# Mutations in a nanobody directed at a *Mucilaginibacter* lipocalin-like protein

The binder covered a surface of a lipocalin-like domain-containing protein from *Mucilaginibacter*, where loops rich in hydrophobic residues adjoined a helical patch bearing both acidic and basic side chains. All structures and outcomes described here were computed, with the predicted interface as the basis for comparison, and none was measured.

Target sequence: MKNGKNNVAGTWLMVSAQFDPGGKNVPIYGPNAKGLLIFTEDLYFTDIITDLDIPKFASNDRLNGTPEEYEAVATRSFGVYGTYTVDEEGDFFNEHLIAGSFPNWNDTRRDRSQNRIVVYGDELKEQLTLDDGSEALFIWKRAT

Starting nanobody sequence: EVQLVESGGGLVQAGGSLRLSCVASGIFIRYSLLAWYRQPPGNERDWVATITSDETFYADSVKGRFTVSRDNAKNTLYLQMNSLEPEDTATYYCWDFFRNIWGQGTLVTVSS

A model of the two together, with the target as the first chain:
Amino acid sequence: MKNGKNNVAGTWLMVSAQFDPGGKNVPIYGPNAKGLLIFTEDLYFTDIITDLDIPKFASNDRLNGTPEEYEAVATRSFGVYGTYTVDEEGDFFNEHLIAGSFPNWNDTRRDRSQNRIVVYGDELKEQLTLDDGSEALFIWKRAT
Amino acid sequence: EVQLVESGGGLVQAGGSLRLSCVASGIFIRYSLLAWYRQPPGNERDWVATITSDETFYADSVKGRFTVSRDNAKNTLYLQMNSLEPEDTATYYCWDFFRNIWGQGTLVTVSS
Repeated sequence: MKNGKNNVAGTWLMVSAQFDPGGKNVPIYGPNAKGLLIFTEDLYFTDIITDLDIPKFASNDRLNGTPEEYEAVATRSFGVYGTYTVDEEGDFFNEHLIAGSFPNWNDTRRDRSQNRIVVYGDELKEQLTLDDGSEALFIWKRAT
Repeated sequence: EVQLVESGGGLVQAGGSLRLSCVASGIFIRYSLLAWYRQPPGNERDWVATITSDETFYADSVKGRFTVSRDNAKNTLYLQMNSLEPEDTATYYCWDFFRNIWGQGTLVTVSS
């Protein structure tokens, strides 16, 4: 049996994450952020983004940060995994967040009206509409 | 509880200056993405300025006249508004991008 078409499958490296008020392209995670997005053929995904300019903990102990250090990590980094579906054309359709670095994401769902993903060759554009109607645009590039 | 509280609005004559403040509680603003928006009477909310960790961005209509800044020790975001024009009349709001939280606003009225 042949598997269906899947245009999103692969490994994607973040190029940019932008808040775009009036075309100004404000970098959400600053100029030195990294992201890894993986969509597997068996319909799992994982997404990690980190601002590399978050200061290291003074203690060098992951479990002994200050409140400000913990807040910086929580604000400027995240990780999440789950499952996804594609439509008949192989384009992203919806996702189920199973678990991640923020517990309130656990067992939640988003569809293409909330998280629109379009793949064009080696570029993946991810557009999120925030609660107040403002938008974030993530540009991802296929890894070689 | 996370709150953003604006202050410093008021009545000012054209050509004058005002400094708006937005005091945050329950968060550390150093690592947030913060913005000023304004809503002119009877109009939609317009973006004014944004500050990231070390960069500032301005709407074309305020560039060169307005300066956004912050004082991390006071946990306060500022908007210095110079060379005010009647078109700057609006309720000014501060906003935290990551938390999608707005203040209640402070009214600025610029008379001719």

Residues are numbered sequentially along each chain, without an antibody numbering scheme. Mutations always refer to the binder. Each mutant was built from and compared with the template, the best design up to that point.

## 1. p.Phe28Tyr

Binder Phe28, in CDR1, lay against target Pro67, Glu68 and Glu71, with a backbone hydrogen bond to Glu71. When p.Phe28Tyr was introduced, the prediction was much looser binding, and the template was kept. The mutant could not be placed reliably on the target. The added hydroxyl may have been hard to accommodate, but no contacts were available to confirm this.

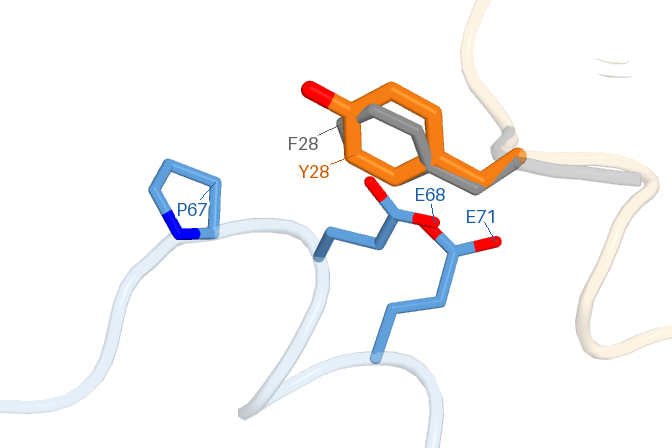
The p.Phe28Tyr mutant overlaid on the template pose, with the old side chain gray, the new one orange, and target Pro67, Glu68 and Glu71 blue. In every panel, a dashed line is a polar contact in that particular model; the text follows the consensus of the predictions, so the two can differ.

## 2. p.Leu33Gly

Leu33, also in CDR1, met the hydrophobic target residues Phe19, Val26 and Ile28. Introduced into the binder, p.Leu33Gly gave a severely compromised predicted affinity and was discarded. No dependable binding mode emerged. Glycine has no side chain, so it probably left this patch uncovered and may have loosened the loop.

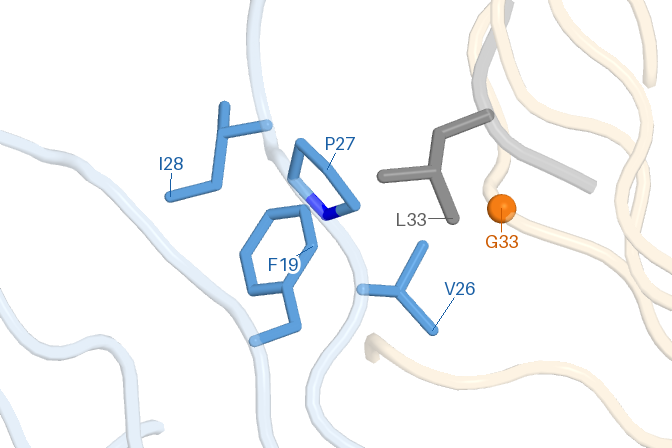
The p.Leu33Gly site with target Phe19, Val26, Pro27 and Ile28.

## 3. p.Ser53Asp

Ser53, in CDR2, had no consistent contact with the target. Put simply, p.Ser53Asp made the modelled binder stick more tightly, and this mutant became the template. The aspartate formed a salt bridge with target Arg76, which apparently outweighed any repulsion from nearby target Asp51.

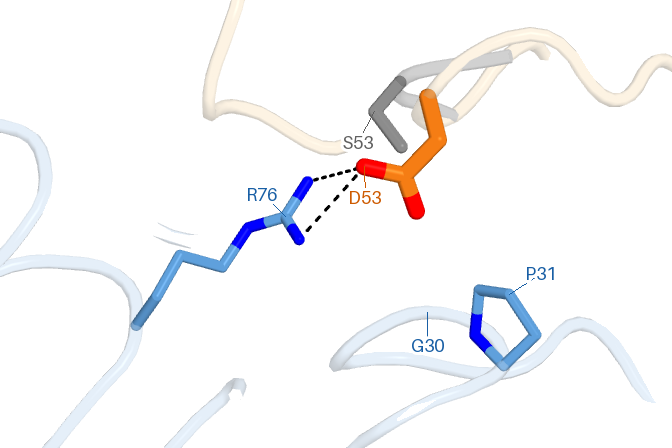
The p.Ser53Asp site with target Gly30, Pro31 and Arg76.

## 4. p.Tyr58Arg

Tyr58, in CDR2, only grazed target Lys24. The binder bearing p.Tyr58Arg was predicted to stick about as well as the template, which was retained. Arginine was just as marginally in contact with Lys24, suggesting that this side chain contributed little to the interface.

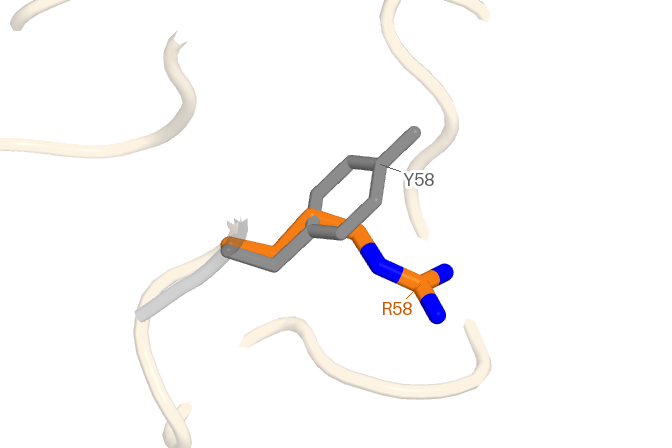
The p.Tyr58Arg site, with no target residue near enough to be drawn.

## 5. p.Phe57Val and p.Phe98Leu

Phe57 in CDR2 rested on target Val26 and Pro27, while Phe98 in CDR3 touched target Ile28, Tyr29 and Thr75. Together, p.Phe57Val and p.Phe98Leu were expected to weaken the complex greatly, and neither was kept. The mutant's position on the target was uncertain. Smaller aliphatic groups may have failed to replace the broad ring surfaces, but the two effects could not be separated.

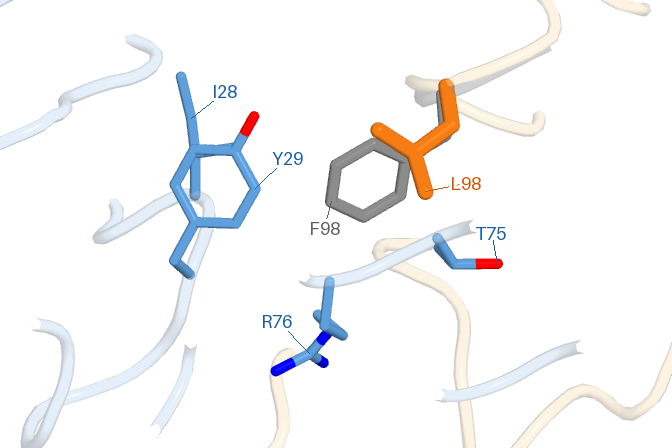
The p.Phe98Leu mutation overlaid on the template pose, with target Ile28, Tyr29, Thr75 and Arg76.

## 6. p.Phe28Val

The template's Phe28 still covered target Pro67, Glu68 and Glu71. With p.Phe28Val introduced, computed binding was far looser, and the mutant was set aside. It yielded no trustworthy complex. Valine may have been too short to span the helix surface. Together with the tyrosine result, this suggested a requirement for a particular shape.

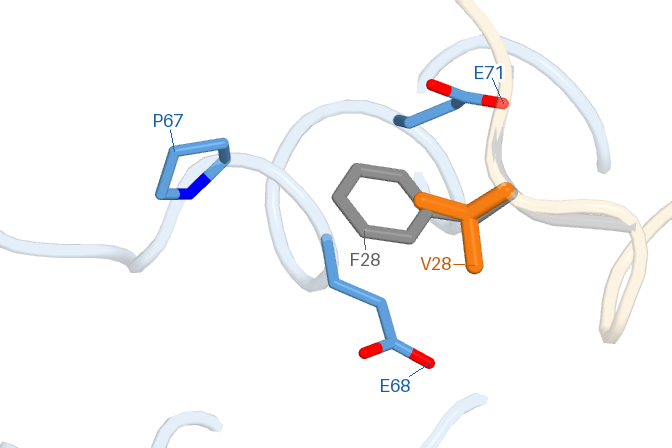
The p.Phe28Val mutant overlaid on the template pose, with target Pro67, Glu68 and Glu71.

## 7. p.Tyr31Phe and p.Thr50Asn

Tyr31 in CDR1 contacted target Pro55, Glu68 and Ala72 and made a backbone hydrogen bond to Arg76. Thr50 in CDR2 touched target Val26. The combination of p.Tyr31Phe and p.Thr50Asn sharply reduced predicted affinity and was not adopted. No reliable arrangement of the two proteins was found. Losing the tyrosine hydroxyl, placing a polar amide beside Val26, or both could have been responsible.

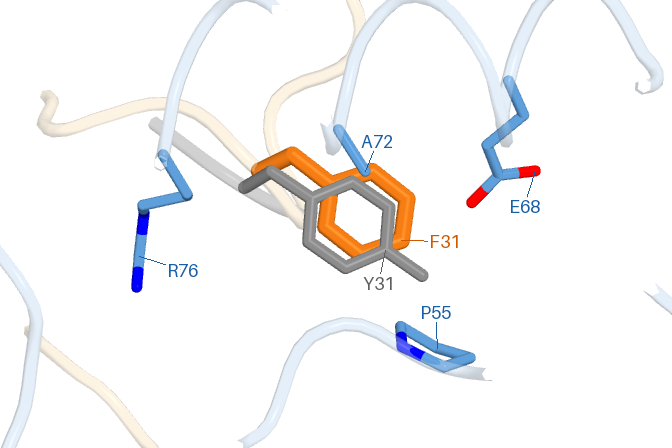
The p.Tyr31Phe mutation overlaid on the template pose, with target Pro55, Glu68, Ala72 and Arg76.

## 8. p.Tyr31Trp and p.Tyr58Arg

Tyr31 sat among target Pro55, Glu68 and Ala72, and Tyr58 lay at the fringe near target Lys24. In short, p.Tyr31Trp with p.Tyr58Arg made the binder stick more tightly in the prediction, and both entered the template.

Trp31 kept the tyrosine's contacts, including the backbone hydrogen bond to Arg76. It also pressed against target Asp53, Ile54 and Arg76 and hydrogen-bonded to Glu68. Elsewhere, binder Asp53 gained contact with target Pro31, and binder Arg30 came near the similarly charged target Arg76. Arg58 remained peripheral and had been neutral alone, so the gain probably came from the indole, which offers a larger surface and a hydrogen-bond donor.

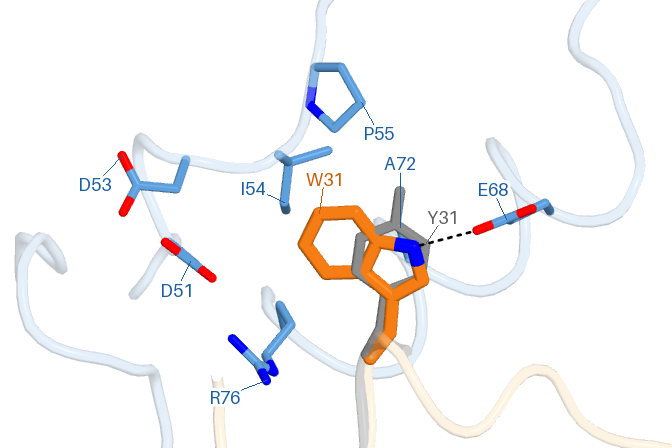
The p.Tyr31Trp site with target Asp51, Asp53, Ile54, Pro55, Glu68, Ala72 and Arg76.

## 9. p.Trp31Asn and p.Asn100Tyr

Trp31 bridged the target's Asp53–Pro55 loop and the helical patch, whereas Asn100 in CDR3 only brushed target Asp131. The binder bearing p.Trp31Asn and p.Asn100Tyr was predicted to stick far worse than the template and was dropped.

Asn31 hydrogen-bonded to Glu71 and the Glu68 backbone and touched Glu71 and Ala72, but no longer reached the loop or Arg76. Binder Leu33 also lost target Phe19, and binder Asp53 lost target Pro31. Tyr100 stayed marginal. Removal of the large ring was therefore the likelier cause, although neither mutation was tested alone.

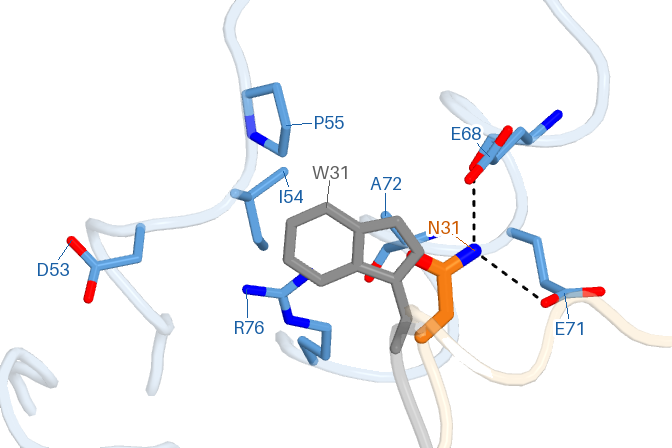
The p.Trp31Asn site with target Asp53, Ile54, Pro55, Glu68, Glu71, Ala72 and Arg76.

## 10. p.Phe97His and p.Phe98Met

In CDR3, Phe97 nestled against target Phe19, Ile28 and Leu130, and Phe98 against target Ile28, Tyr29 and Thr75. The mutations p.Phe97His and p.Phe98Met were expected to weaken the complex substantially, so the template stood. No credible binding geometry was obtained. Histidine is more polar and methionine more flexible than phenylalanine, and either might have disrupted this largely hydrophobic contact.

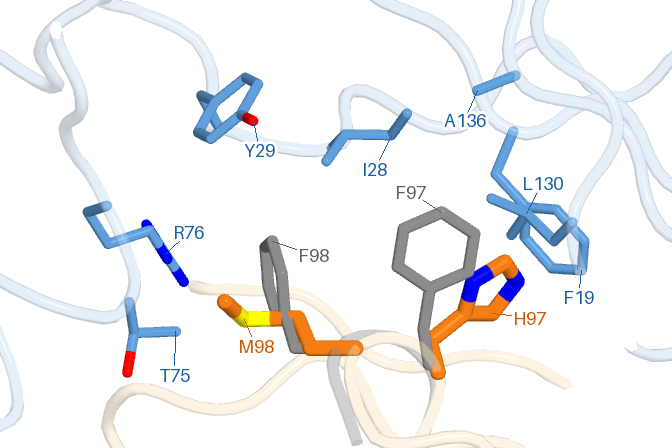
The p.Phe97His and p.Phe98Met mutations overlaid on the template pose, with target residues including Phe19, Ile28, Tyr29, Thr75 and Leu130.

## 11. p.Asn100Lys

Asn100 made only glancing contact with target Asp131. When p.Asn100Lys was introduced, predicted binding held steady, and the template was unchanged. Lysine lay against target Leu130 but formed no salt bridge with the neighboring aspartates. This added contact at the edge of the interface seemed to be worth little.

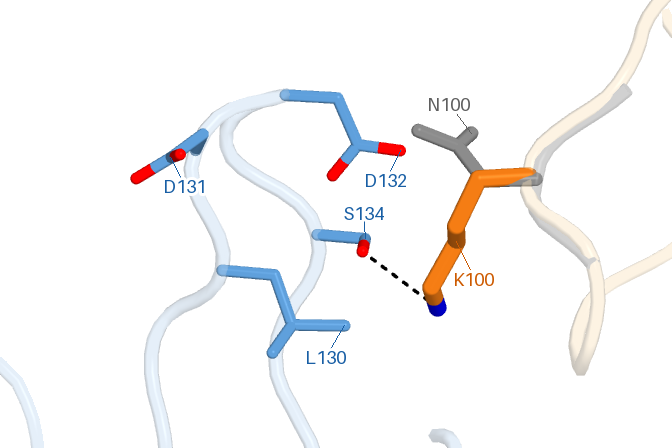
The p.Asn100Lys site with target Leu130, Asp131, Asp132 and Ser134.

## 12. p.Phe28Leu

Phe28 spanned target Pro67, Glu68 and Glu71. Introduced into the binder, p.Phe28Leu lowered the computed affinity and was not retained. Leucine preserved the contacts with both glutamates and the backbone hydrogen bond, but missed Pro67. Binder Trp31 gained target Thr75 while losing target Asp53 and Glu68, including its hydrogen bond to the latter. The phenyl ring thus appeared both to cover the helix and to help position CDR1.

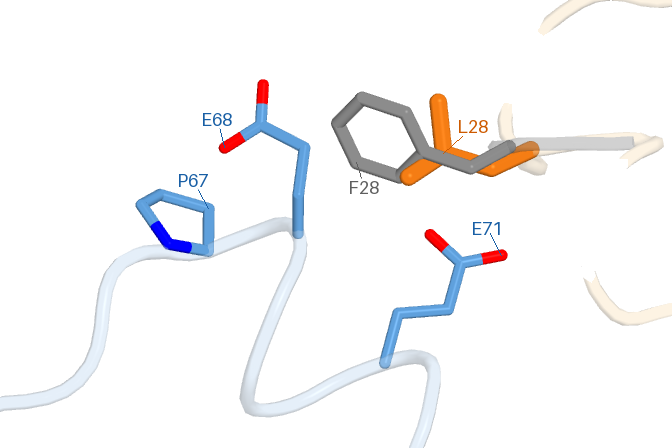
The p.Phe28Leu site with target Pro67, Glu68 and Glu71.

## 13. p.Ser32Glu and p.Phe57Val

Ser32 in CDR1 skimmed target Arg76, and Phe57 covered target Val26 and Pro27. Put simply, p.Ser32Glu with p.Phe57Val made the modelled binder stick much less tightly, and the pair was rejected. The complex could not be modelled with confidence, so there was no evidence that the glutamate paired with Arg76. Both mutants containing Val57 had fared badly, which cast suspicion on it without isolating its effect.

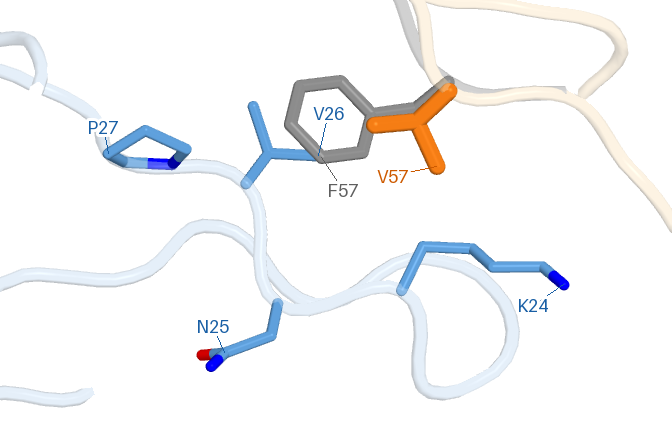
The p.Phe57Val mutation overlaid on the template pose, with target Lys24, Asn25, Val26 and Pro27.

## 14. p.Thr52Ser

Thr52, in CDR2, hydrogen-bonded to target Arg76. The binder bearing p.Thr52Ser was predicted to stick better than the template and replaced it. Serine hydrogen-bonded instead to the backbone of target Pro27. Removing the methyl group may have freed the hydroxyl to adopt a better orientation, although the exchange of one hydrogen bond for another did not by itself explain the gain.

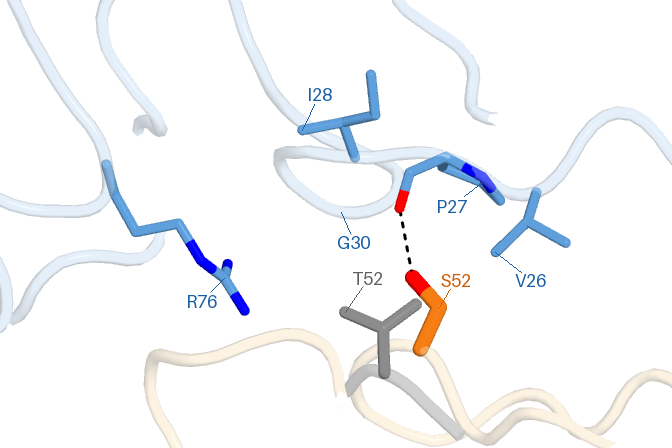
The p.Thr52Ser site with target Val26, Pro27, Ile28, Gly30 and Arg76.

## 15. p.Thr50Trp

In this template, Thr50 only lightly contacted target Phe19 and Val26. The mutation p.Thr50Trp was expected to weaken the complex markedly and was not carried forward. Tryptophan made fuller contact with both residues, and binder Trp47 gained a hydrogen bond to the backbone of target Pro21. These contacts did not account for the loss, though the bulky ring may have strained a confined site.

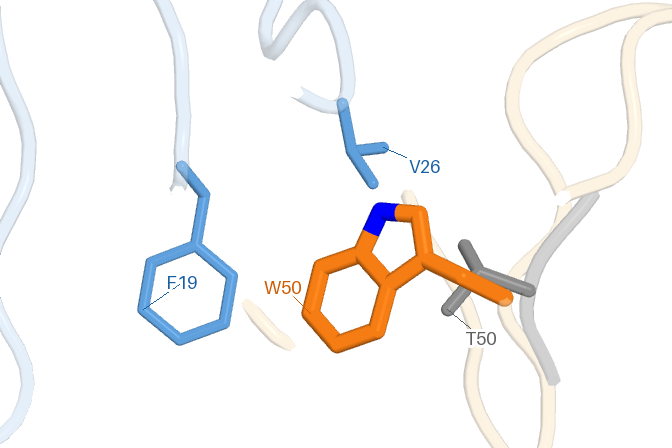
The p.Thr50Trp site with target Phe19 and Val26.

## 16. p.Leu33Tyr

Leu33 fitted against target Phe19, Val26 and Ile28. With p.Leu33Tyr introduced, the prediction was looser binding, and leucine was kept. Tyrosine touched Ile28 and Arg76 and hydrogen-bonded to Arg76 and the backbones of Tyr29 and Gly30, but left Phe19 and Val26. Binder Trp31 also lost target Asp53, and binder Asp53 lost target Pro31. The new polar bonds apparently did not repay the lost hydrophobic cover, in keeping with the glycine result.

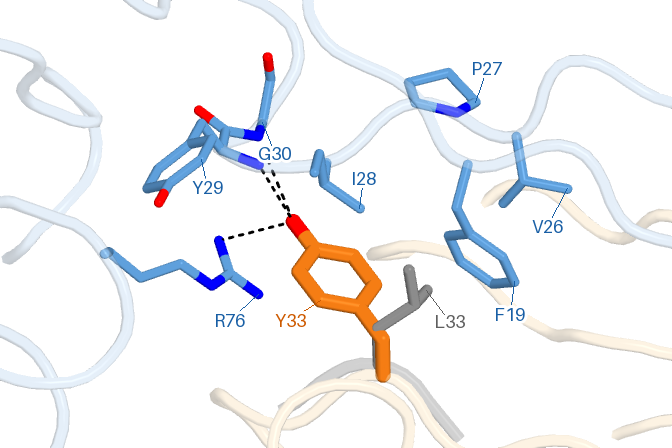
The p.Leu33Tyr site with target Phe19, Val26, Pro27, Ile28, Tyr29, Gly30 and Arg76.

## 17. p.Arg30Gly and p.Phe98Ile

Arg30 in CDR1 lay near the positive charge of target Arg76, while Phe98 contacted target Ile28, Tyr29 and Thr75. Introducing p.Arg30Gly and p.Phe98Ile severely compromised predicted affinity, and neither was adopted. No well-supported complex resulted. Any relief of charge repulsion may have been outweighed by a more flexible CDR1 or by loss of the Phe98 ring.

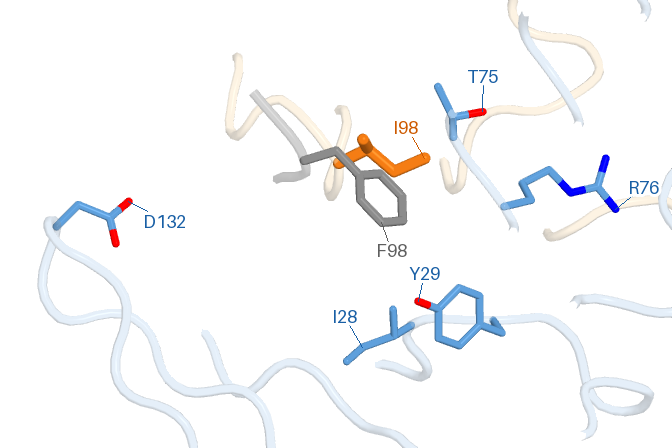
The p.Phe98Ile mutation overlaid on the template pose, with target Ile28, Tyr29, Thr75, Arg76 and Asp132.

## 18. p.Phe57Gln

Phe57 lay across target Val26 and Pro27. In short, p.Phe57Gln made the binder stick less tightly in the prediction, and the template remained. Glutamine touched Lys24 and Val26 but not Pro27. Binder Thr50 gained contact with target Phe19 and Val26, and binder Glu55 with target Pro27, while Trp31 lost target Asp53. A flexible polar side chain was probably a poorer partner than a flat ring for this nonpolar surface.

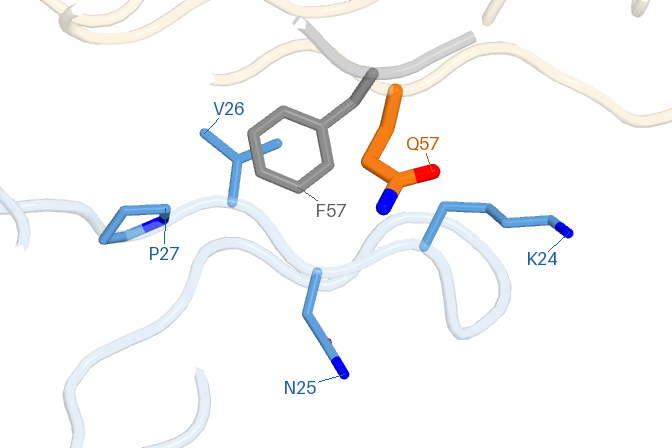
The p.Phe57Gln site with target Lys24, Asn25, Val26 and Pro27.

## What the predictions favored

The best design carried p.Tyr31Trp, p.Thr52Ser, p.Ser53Asp and p.Tyr58Arg. Its interface was modelled with confidence, and its predicted binding was far better than that of the starting nanobody.

Final sequence: EVQLVESGGGLVQAGGSLRLSCVASGIFIRWSLLAWYRQPPGNERDWVATISDDETFRADSVKGRFTVSRDNAKNTLYLQMNSLEPEDTATYYCWDFFRNIWGQGTLVTVSS

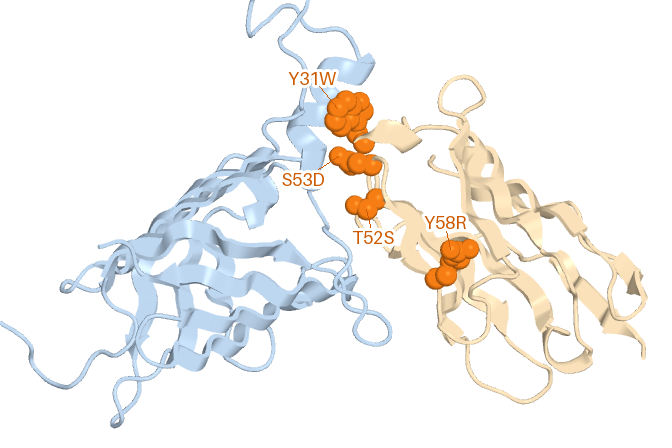
The final complex, with the target pale blue, the binder pale orange and the side chains that differ from the start shown as orange spheres.

At the target's helical patch, the predictions favored binder Phe28 over Tyr, Val or Leu, and a large aromatic residue, Trp31, reaching across to the Asp53–Pro55 loop. The target's hydrophobic stretch from Phe19 to Tyr29 was best served by binder Leu33 and Phe57. Binder Phe97 and Phe98 also covered it and seemed worth preserving, although they were only mutated in combinations. Binder Trp47 and Trp95 added further cover but were not varied.

Useful polar groups appeared to need a specific partner: binder Asp53 paired with target Arg76, and the small Ser52 with the target Pro27 backbone. Untested salt bridges joined binder Asp60 to target Lys24 and binder Arg99 to target Glu71. Binder positions 58 and 100 tolerated a basic residue without clear benefit. The predictions argued against shrinking the central hydrophobic side chains, trading their nonpolar contacts for hydrogen bonds, or placing a bulky ring at binder position 50.